Client: The target is a DUF6036 domain-containing protein from Pseudomonadota.

Target sequence: MNREQLHALLGKAKARIAHAEFVIVGSLAILGAVKQPPNTMVTSIDVDAFLKNDPKRTGELAEALGQGSAFEDEFGYYLDPVSPNLPSFPEGWRGRLTLLDFGDVKAFFVDPNDVAVSKYIRGEDRDLRWLRAGLQAGLLDMTIIEHRIASAPALDGELDAARKRMARHKKRLKLA

Starting binder: MTKKEAIIKARRVLQKAKRPPYNFYDDLYEALGEEYMIELGLKERPTKKDLNKVMDFLDELAEE

Predicted starting complex, target first:
Amino acid sequence: MNREQLHALLGKAKARIAHAEFVIVGSLAILGAVKQPPNTMVTSIDVDAFLKNDPKRTGELAEALGQGSAFEDEFGYYLDPVSPNLPSFPEGWRGRLTLLDFGDVKAFFVDPNDVAVSKYIRGEDRDLRWLRAGLQAGLLDMTIIEHRIASAPALDGELDAARKRMARHKKRLKLA
Amino acid sequence: MTKKEAIIKARRVLQKAKRPPYNFYDDLYEALGEEYMIELGLKERPTKKDLNKVMDFLDELAEE
Repeated sequence: MNREQLHALLGKAKARIAHAEFVIVGSLAILGAVKQPPNTMVTSIDVDAFLKNDPKRTGELAEALGQGSAFEDEFGYYLDPVSPNLPSFPEGWRGRLTLLDFGDVKAFFVDPNDVAVSKYIRGEDRDLRWLRAGLQAGLLDMTIIEHRIASAPALDGELDAARKRMARHKKRLKLA
Repeated sequence: MTKKEAIIKARRVLQKAKRPPYNFYDDLYEALGEEYMIELGLKERPTKKDLNKVMDFLDELAEE
């Protein structure tokens, strides 16, 4: 996915609800950091997002723009409403958003290193591929990720597992 | 299991449930326990739309 596709979706969302400011989380948050990220970082067709000023109303968009909607049938991607609390973001993440102003709508992207914290905690194969691509491209900073992960919401053992994944990436990518 | 741990565990269930098939009822029941599942009122074969209801429930529960 790219910034033009994201803009088209958010424009449709604004037309249906009295909100023009969206927070982008998950894999596609990388579009806030760079216009053309590695393709492996933008293969997702689900746009994880919430309304910045009224997150609980984001689910109202699901029928028109979500999975199984006419929008997905026509365009092949969709809005995936998420709670701001669903991802395991480290403290301070709300103060690190990057704004992309499309004119008619505003997209606020979660910092790639905060997304990386959440993905190391989840640790699915798809997450690990995204993380590796971001580190290789210089879009993620392992030192920052290591400092932030301690404050993320996690169950016992999840931080230890995440840190093992991080250590394996450091070794494979010859990071310090 | 504390309330905080139950909420985090339930959120892990929801993260996985974003992909078909939608078989999250039993995993959510195990995370939250009977009392919260009764309060939530979720039917045994939940749909994709039920994910938003559960996310909202967990957010409200965390605020208590």

Consultant: All structures and outcomes here are computed, not measured.

Client: The first trial edits the binder with Glu60→Lys. What happens?

Consultant: Predicted binding is about the same, so the starting sequence remains the working design. Glu60 forms a salt bridge with target Lys56, which the lysine gives up. That bridge appears dispensable.

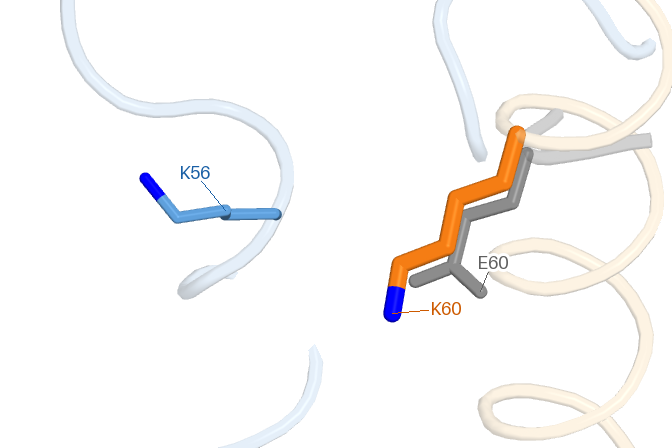
Glu60→Lys beside target Lys56, with the old side chain gray, the new one orange and target residues blue. Each close-up shows one of several predicted models, with close polar atoms joined by dashes; the text follows the consensus of the predictions, so the two can differ.

Client: What about Tyr22→Gln, in a loop?

Consultant: It is predicted to bind more weakly and is dropped. Tyr22 only grazes target Gln67, and glutamine makes no lasting contact. Binder Lys18 and Arg19 change their contacts too, so the ring may help position the neighbouring helix.

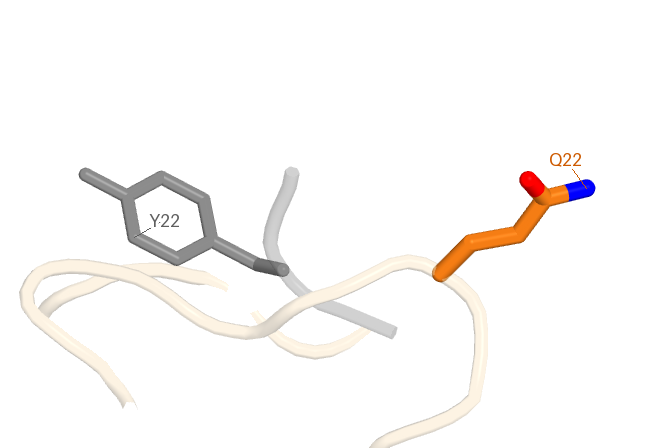
Tyr22→Gln, with the old binder overlaid on the new pose and no target residue close enough to draw.

Client: And Ile8→Val, Met55→His and Glu60→Asp together?

Consultant: That design is predicted to bind far more weakly, so we discard it. In helix 1, Ile8 rests against target Pro153, Ala154 and Leu155; the shorter valine misses Pro153. In helix 4, His55 trades target Val82 for Leu86, while Asp60 keeps the salt bridge. Poorer hydrophobic packing is plausible, but no single edit can be blamed.

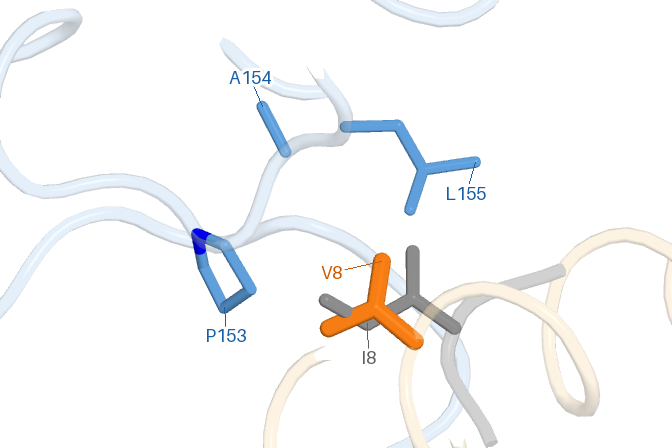
Ile8→Val beside target Pro153, Ala154 and Leu155.

Client: How do Glu5→Asp and Arg12→Glu fare?

Consultant: The pair is predicted to bind far more weakly and is set aside. No reliable pose emerges, so the new contacts are unknown. Arg12 ordinarily forms a salt bridge with target Glu158 and hydrogen bonds to Ser88 and the Pro153 backbone. Glutamate could repel Glu158, though the edit at position 5, near target Asp156, may contribute.

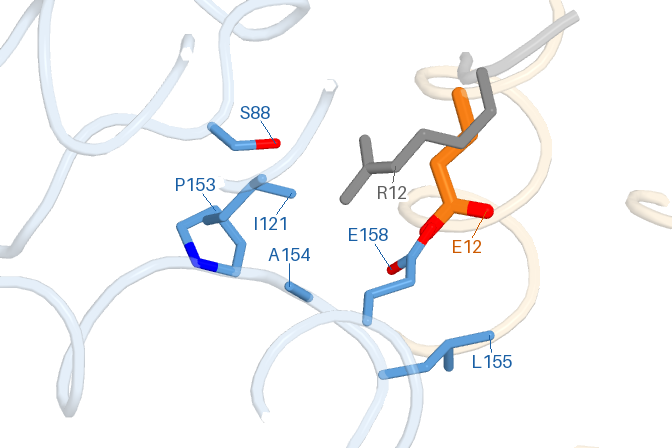
Arg12→Glu with target Ser88, Ile121, Pro153, Ala154, Leu155 and Glu158.

Client: What comes of Arg19→Val with Glu60→Asp?

Consultant: This is predicted to bind more weakly, and neither edit stays. Arg19 lies against target Arg126 despite their like charges, whereas valine just brushes Gln67. Asp60 retains its bridge, but binder Lys18 and Lys48 each lose a hydrogen bond. Any relief from repulsion seems insufficient.

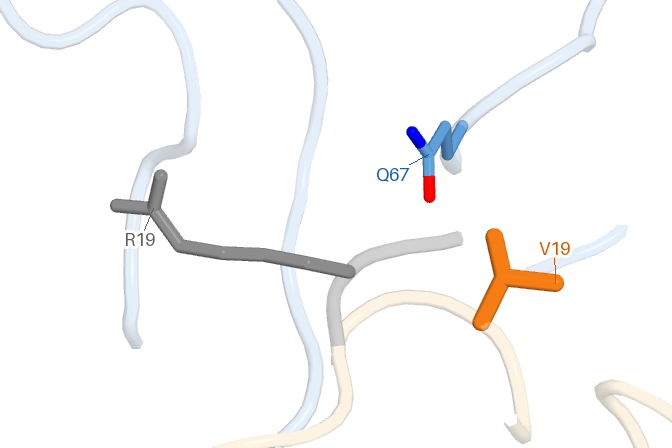
Arg19→Val near target Gln67, with the old binder overlaid on the new pose.

Client: And Ala62→Gln, near the end of helix 4?

Consultant: It is predicted to bind more tightly and becomes the working design. Alanine makes no lasting contact, while the longer, polar glutamine just reaches target Asn85. So light a touch explains little of the gain.

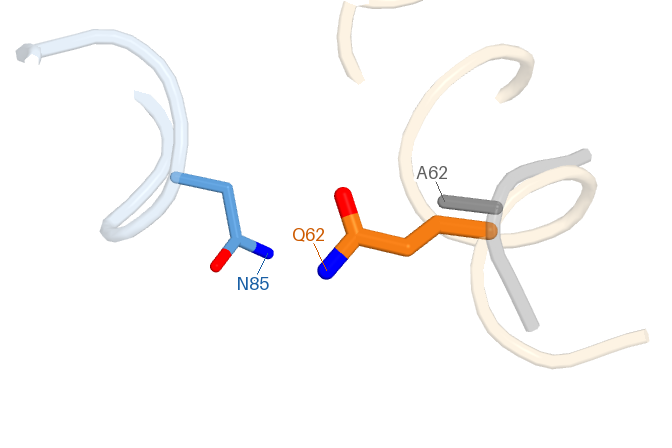
Ala62→Gln beside target Asn85.

Client: What does the loop edit Leu42→Ile do?

Consultant: The variant is predicted to bind more weakly, so Leu42 stays. Neither side chain engages the target. Binder Lys48 stops leaning on target Gln67, which suggests an indirect effect.

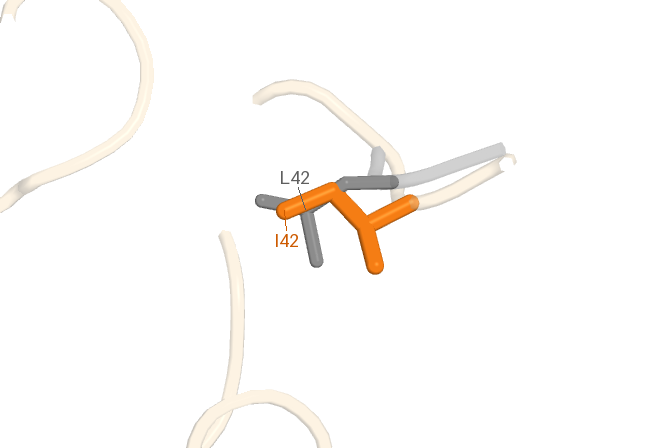
Leu42→Ile, with no target residue close enough to draw.

Client: How about Arg12→Lys?

Consultant: It is predicted to bind more weakly, and we keep arginine. Lysine preserves the bonds to target Ser88, Pro153 and Glu158, so those contacts don't explain the loss. Arginine's broad, flat charged group may fit this site better.

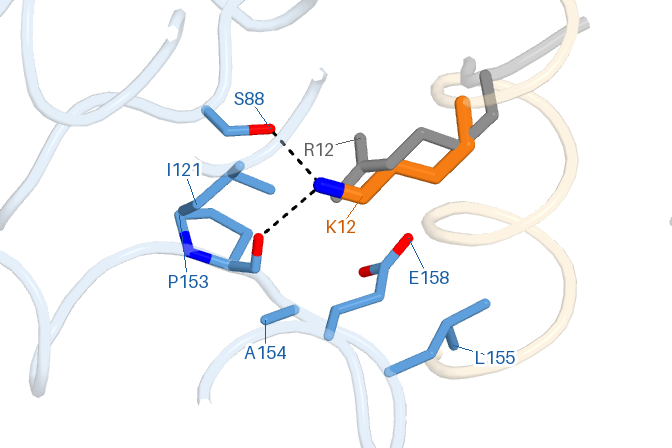
Arg12→Lys among target Ser88, Ile121, Pro153, Ala154, Leu155 and Glu158.

Client: Suppose Leu42→Ile comes with Asn52→Leu?

Consultant: Together they are predicted to bind more tightly, and both enter the working design. Ile42 still makes no contact. In helix 4, Asn52 skims target Gly59, Ala62 and Pro81, while leucine settles against Gly59, where the absent side chain leaves room. Binder Arg19 also gains a salt bridge with target Glu124. Since Leu42→Ile alone is unfavorable, the gain likely comes from Leu52.

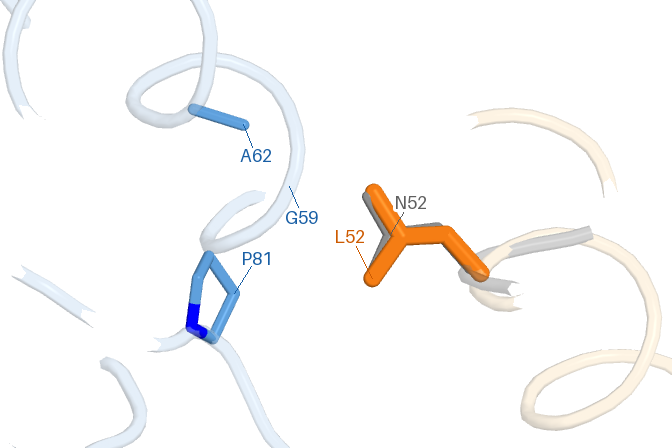
Asn52→Leu beside target Gly59, Ala62 and Pro81.

Client: What about Ala17→Gly, Tyr22→Lys and Met55→Gln?

Consultant: This set is predicted to bind far more weakly and is dropped. Gln55 hydrogen bonds to target Ser83 and meets Leu86, but gives up methionine's contact with Val82. Binder Arg19 loses its bridge. Positions 17 and 22 have no lasting target contact before or after, though glycine could loosen helix 1. The edits' shares are uncertain.

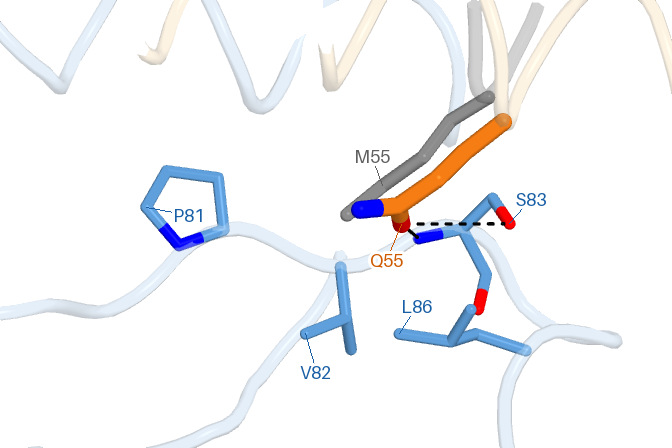
Met55→Gln with target Pro81, Val82, Ser83 and Leu86.

Client: And Met55→Gln with the loop edits Pro20→Asp and Pro46→Val?

Consultant: Predicted binding hardly changes, so the working design stands. Here Gln55 keeps methionine's contacts with target Val82 and Ser83 and adds a hydrogen bond to the Ser83 backbone. Asp20 loses proline's faint contact with target Gln67, and position 46 stays clear of the target. Glutamine at 55 thus seems tolerable in this company.

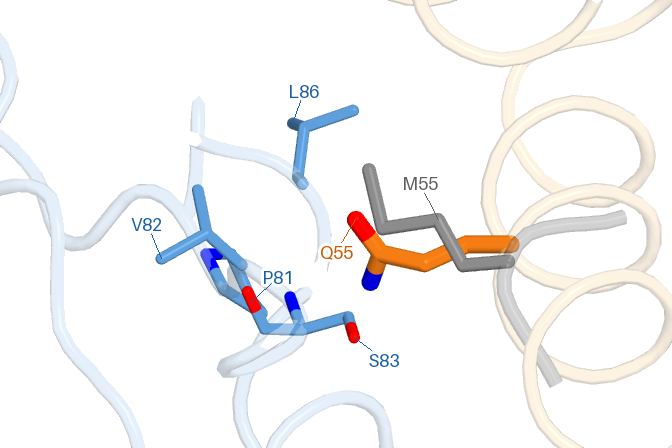
Met55→Gln beside target Pro81, Val82, Ser83 and Leu86.

Client: What does Glu64→Gln do at the binder's tail?

Consultant: It leaves predicted binding much as it is and isn't kept. Neither residue engages the target, so the charge here seems to matter little.

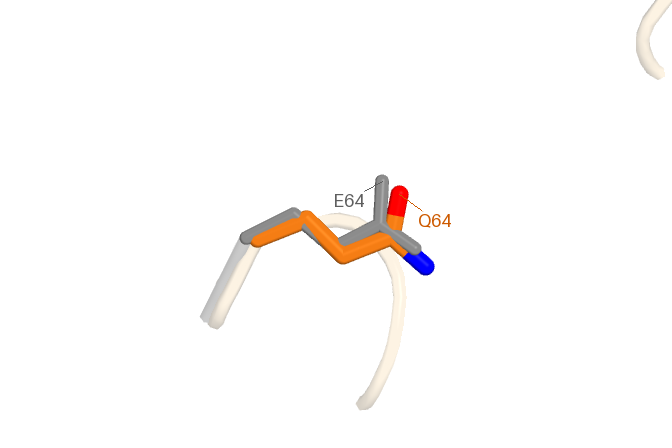
Glu64→Gln, with no target residue close enough to draw.

Client: How about Ala6→Lys with Pro20→Asp and Pro46→Val?

Consultant: The trio is predicted to bind more tightly and joins the working design. None of the new side chains holds a target contact. Binder Lys48 even loses a hydrogen bond to target Gln67, and binder Asp59 packs less against target Asn85. The contacts don't explain the gain, and no trial isolates one of these edits.

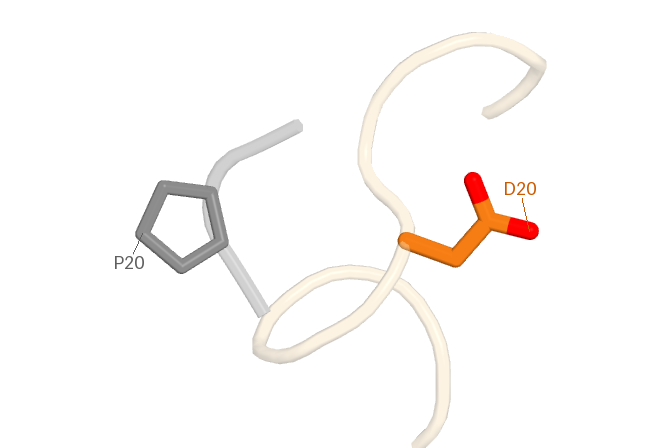
Pro20→Asp, with the old binder overlaid on the new pose and no target residue close enough to draw.

Client: What does Glu60→Lys do in this background?

Consultant: Predicted binding is again about level, so Glu60 stays. The glutamate now only grazes target Lys56, leaving little for lysine to lose.

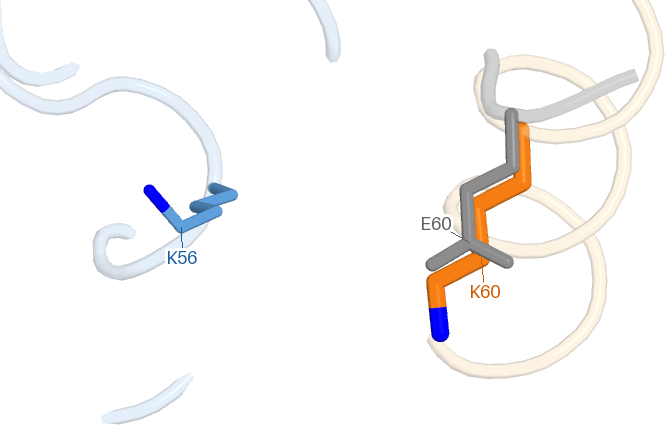
Glu60→Lys beside target Lys56.

Client: And Lys18→Arg, in helix 1?

Consultant: Predicted binding is similar, and we retain lysine. Lys18 forms salt bridges with target Asp46 and Asp80. Arginine pairs with Asp48 and Asp80, hydrogen bonds to the Pro81 backbone and lies against Val82 and Leu86. Either positive side chain seems to suit this acidic patch, and extra contacts bring no clear benefit.

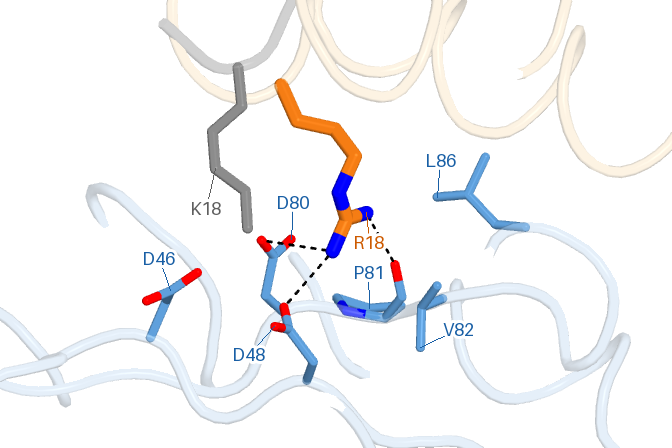
Lys18→Arg with target Asp46, Asp48, Asp80, Pro81, Val82 and Leu86.

Client: What happens with Arg12→Lys and Gln15→Tyr?

Consultant: That design is predicted to bind far more weakly and is discarded. Lys12 keeps the bridge to target Glu158 but swaps hydrogen bonds with Ser88 and the Pro153 backbone for one with the Ile121 backbone. Tyr15 adds target Pro87 to glutamine's contacts with Leu86 and Arg122. The bulky ring may displace Lys12, but it is never tried alone.

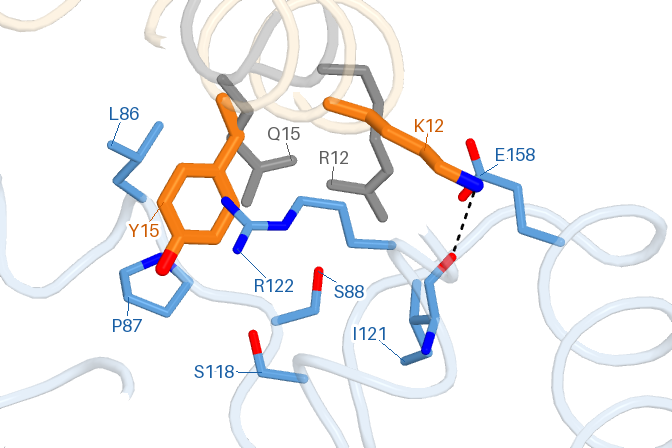
Arg12→Lys and Gln15→Tyr among target Leu86, Pro87, Ser88, Ser118, Ile121, Arg122 and Glu158.

Client: Which design is best overall?

Consultant: The working design, carrying Ala6→Lys, Pro20→Asp, Leu42→Ile, Pro46→Val, Asn52→Leu and Ala62→Gln. It is predicted to bind far more tightly than the start, with a confidently modelled interface.

Final binder: MTKKEKIIKARRVLQKAKRDPYNFYDDLYEALGEEYMIELGIKERVTKKDLLKVMDFLDELQEE

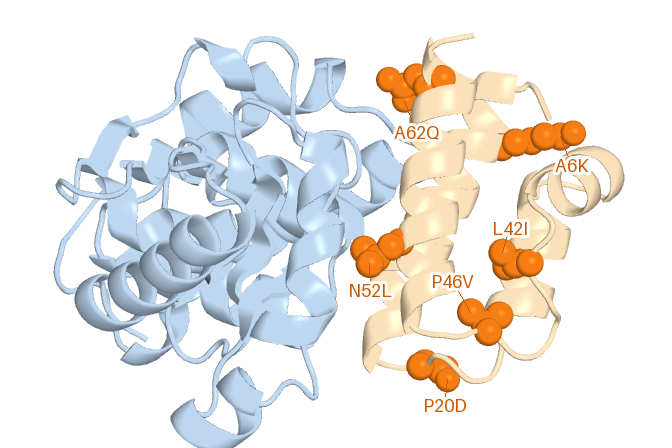
The final complex, with the target pale blue, the binder pale orange and side chains that differ from the start as orange spheres.

Client: What does this target want from a binder?

Consultant: The predictions favor an interface carried by helices 1 and 4. In helix 1, they favor arginine at 12 for target Glu158, Ser88 and Pro153, and lysine or arginine at 18 for the patch around target Asp80. The best design also sets hydrophobic Ile8 against target Pro153 to Leu155, and Arg11, Leu14 and Gln15 around target Leu86.

In helix 4, they favor leucine at 52 against target Gly59 and glutamine at 62. Met55 covers target Val82 and Ser83, while Asp59 hydrogen bonds to target Ser83 and Asn85. Charge at binder positions 60 and 64 matters little.

They argue against replacing Arg12 or Tyr22. Val8, Tyr15, Gly17, Val19 and His55 also warrant caution, though each appears only alongside other edits.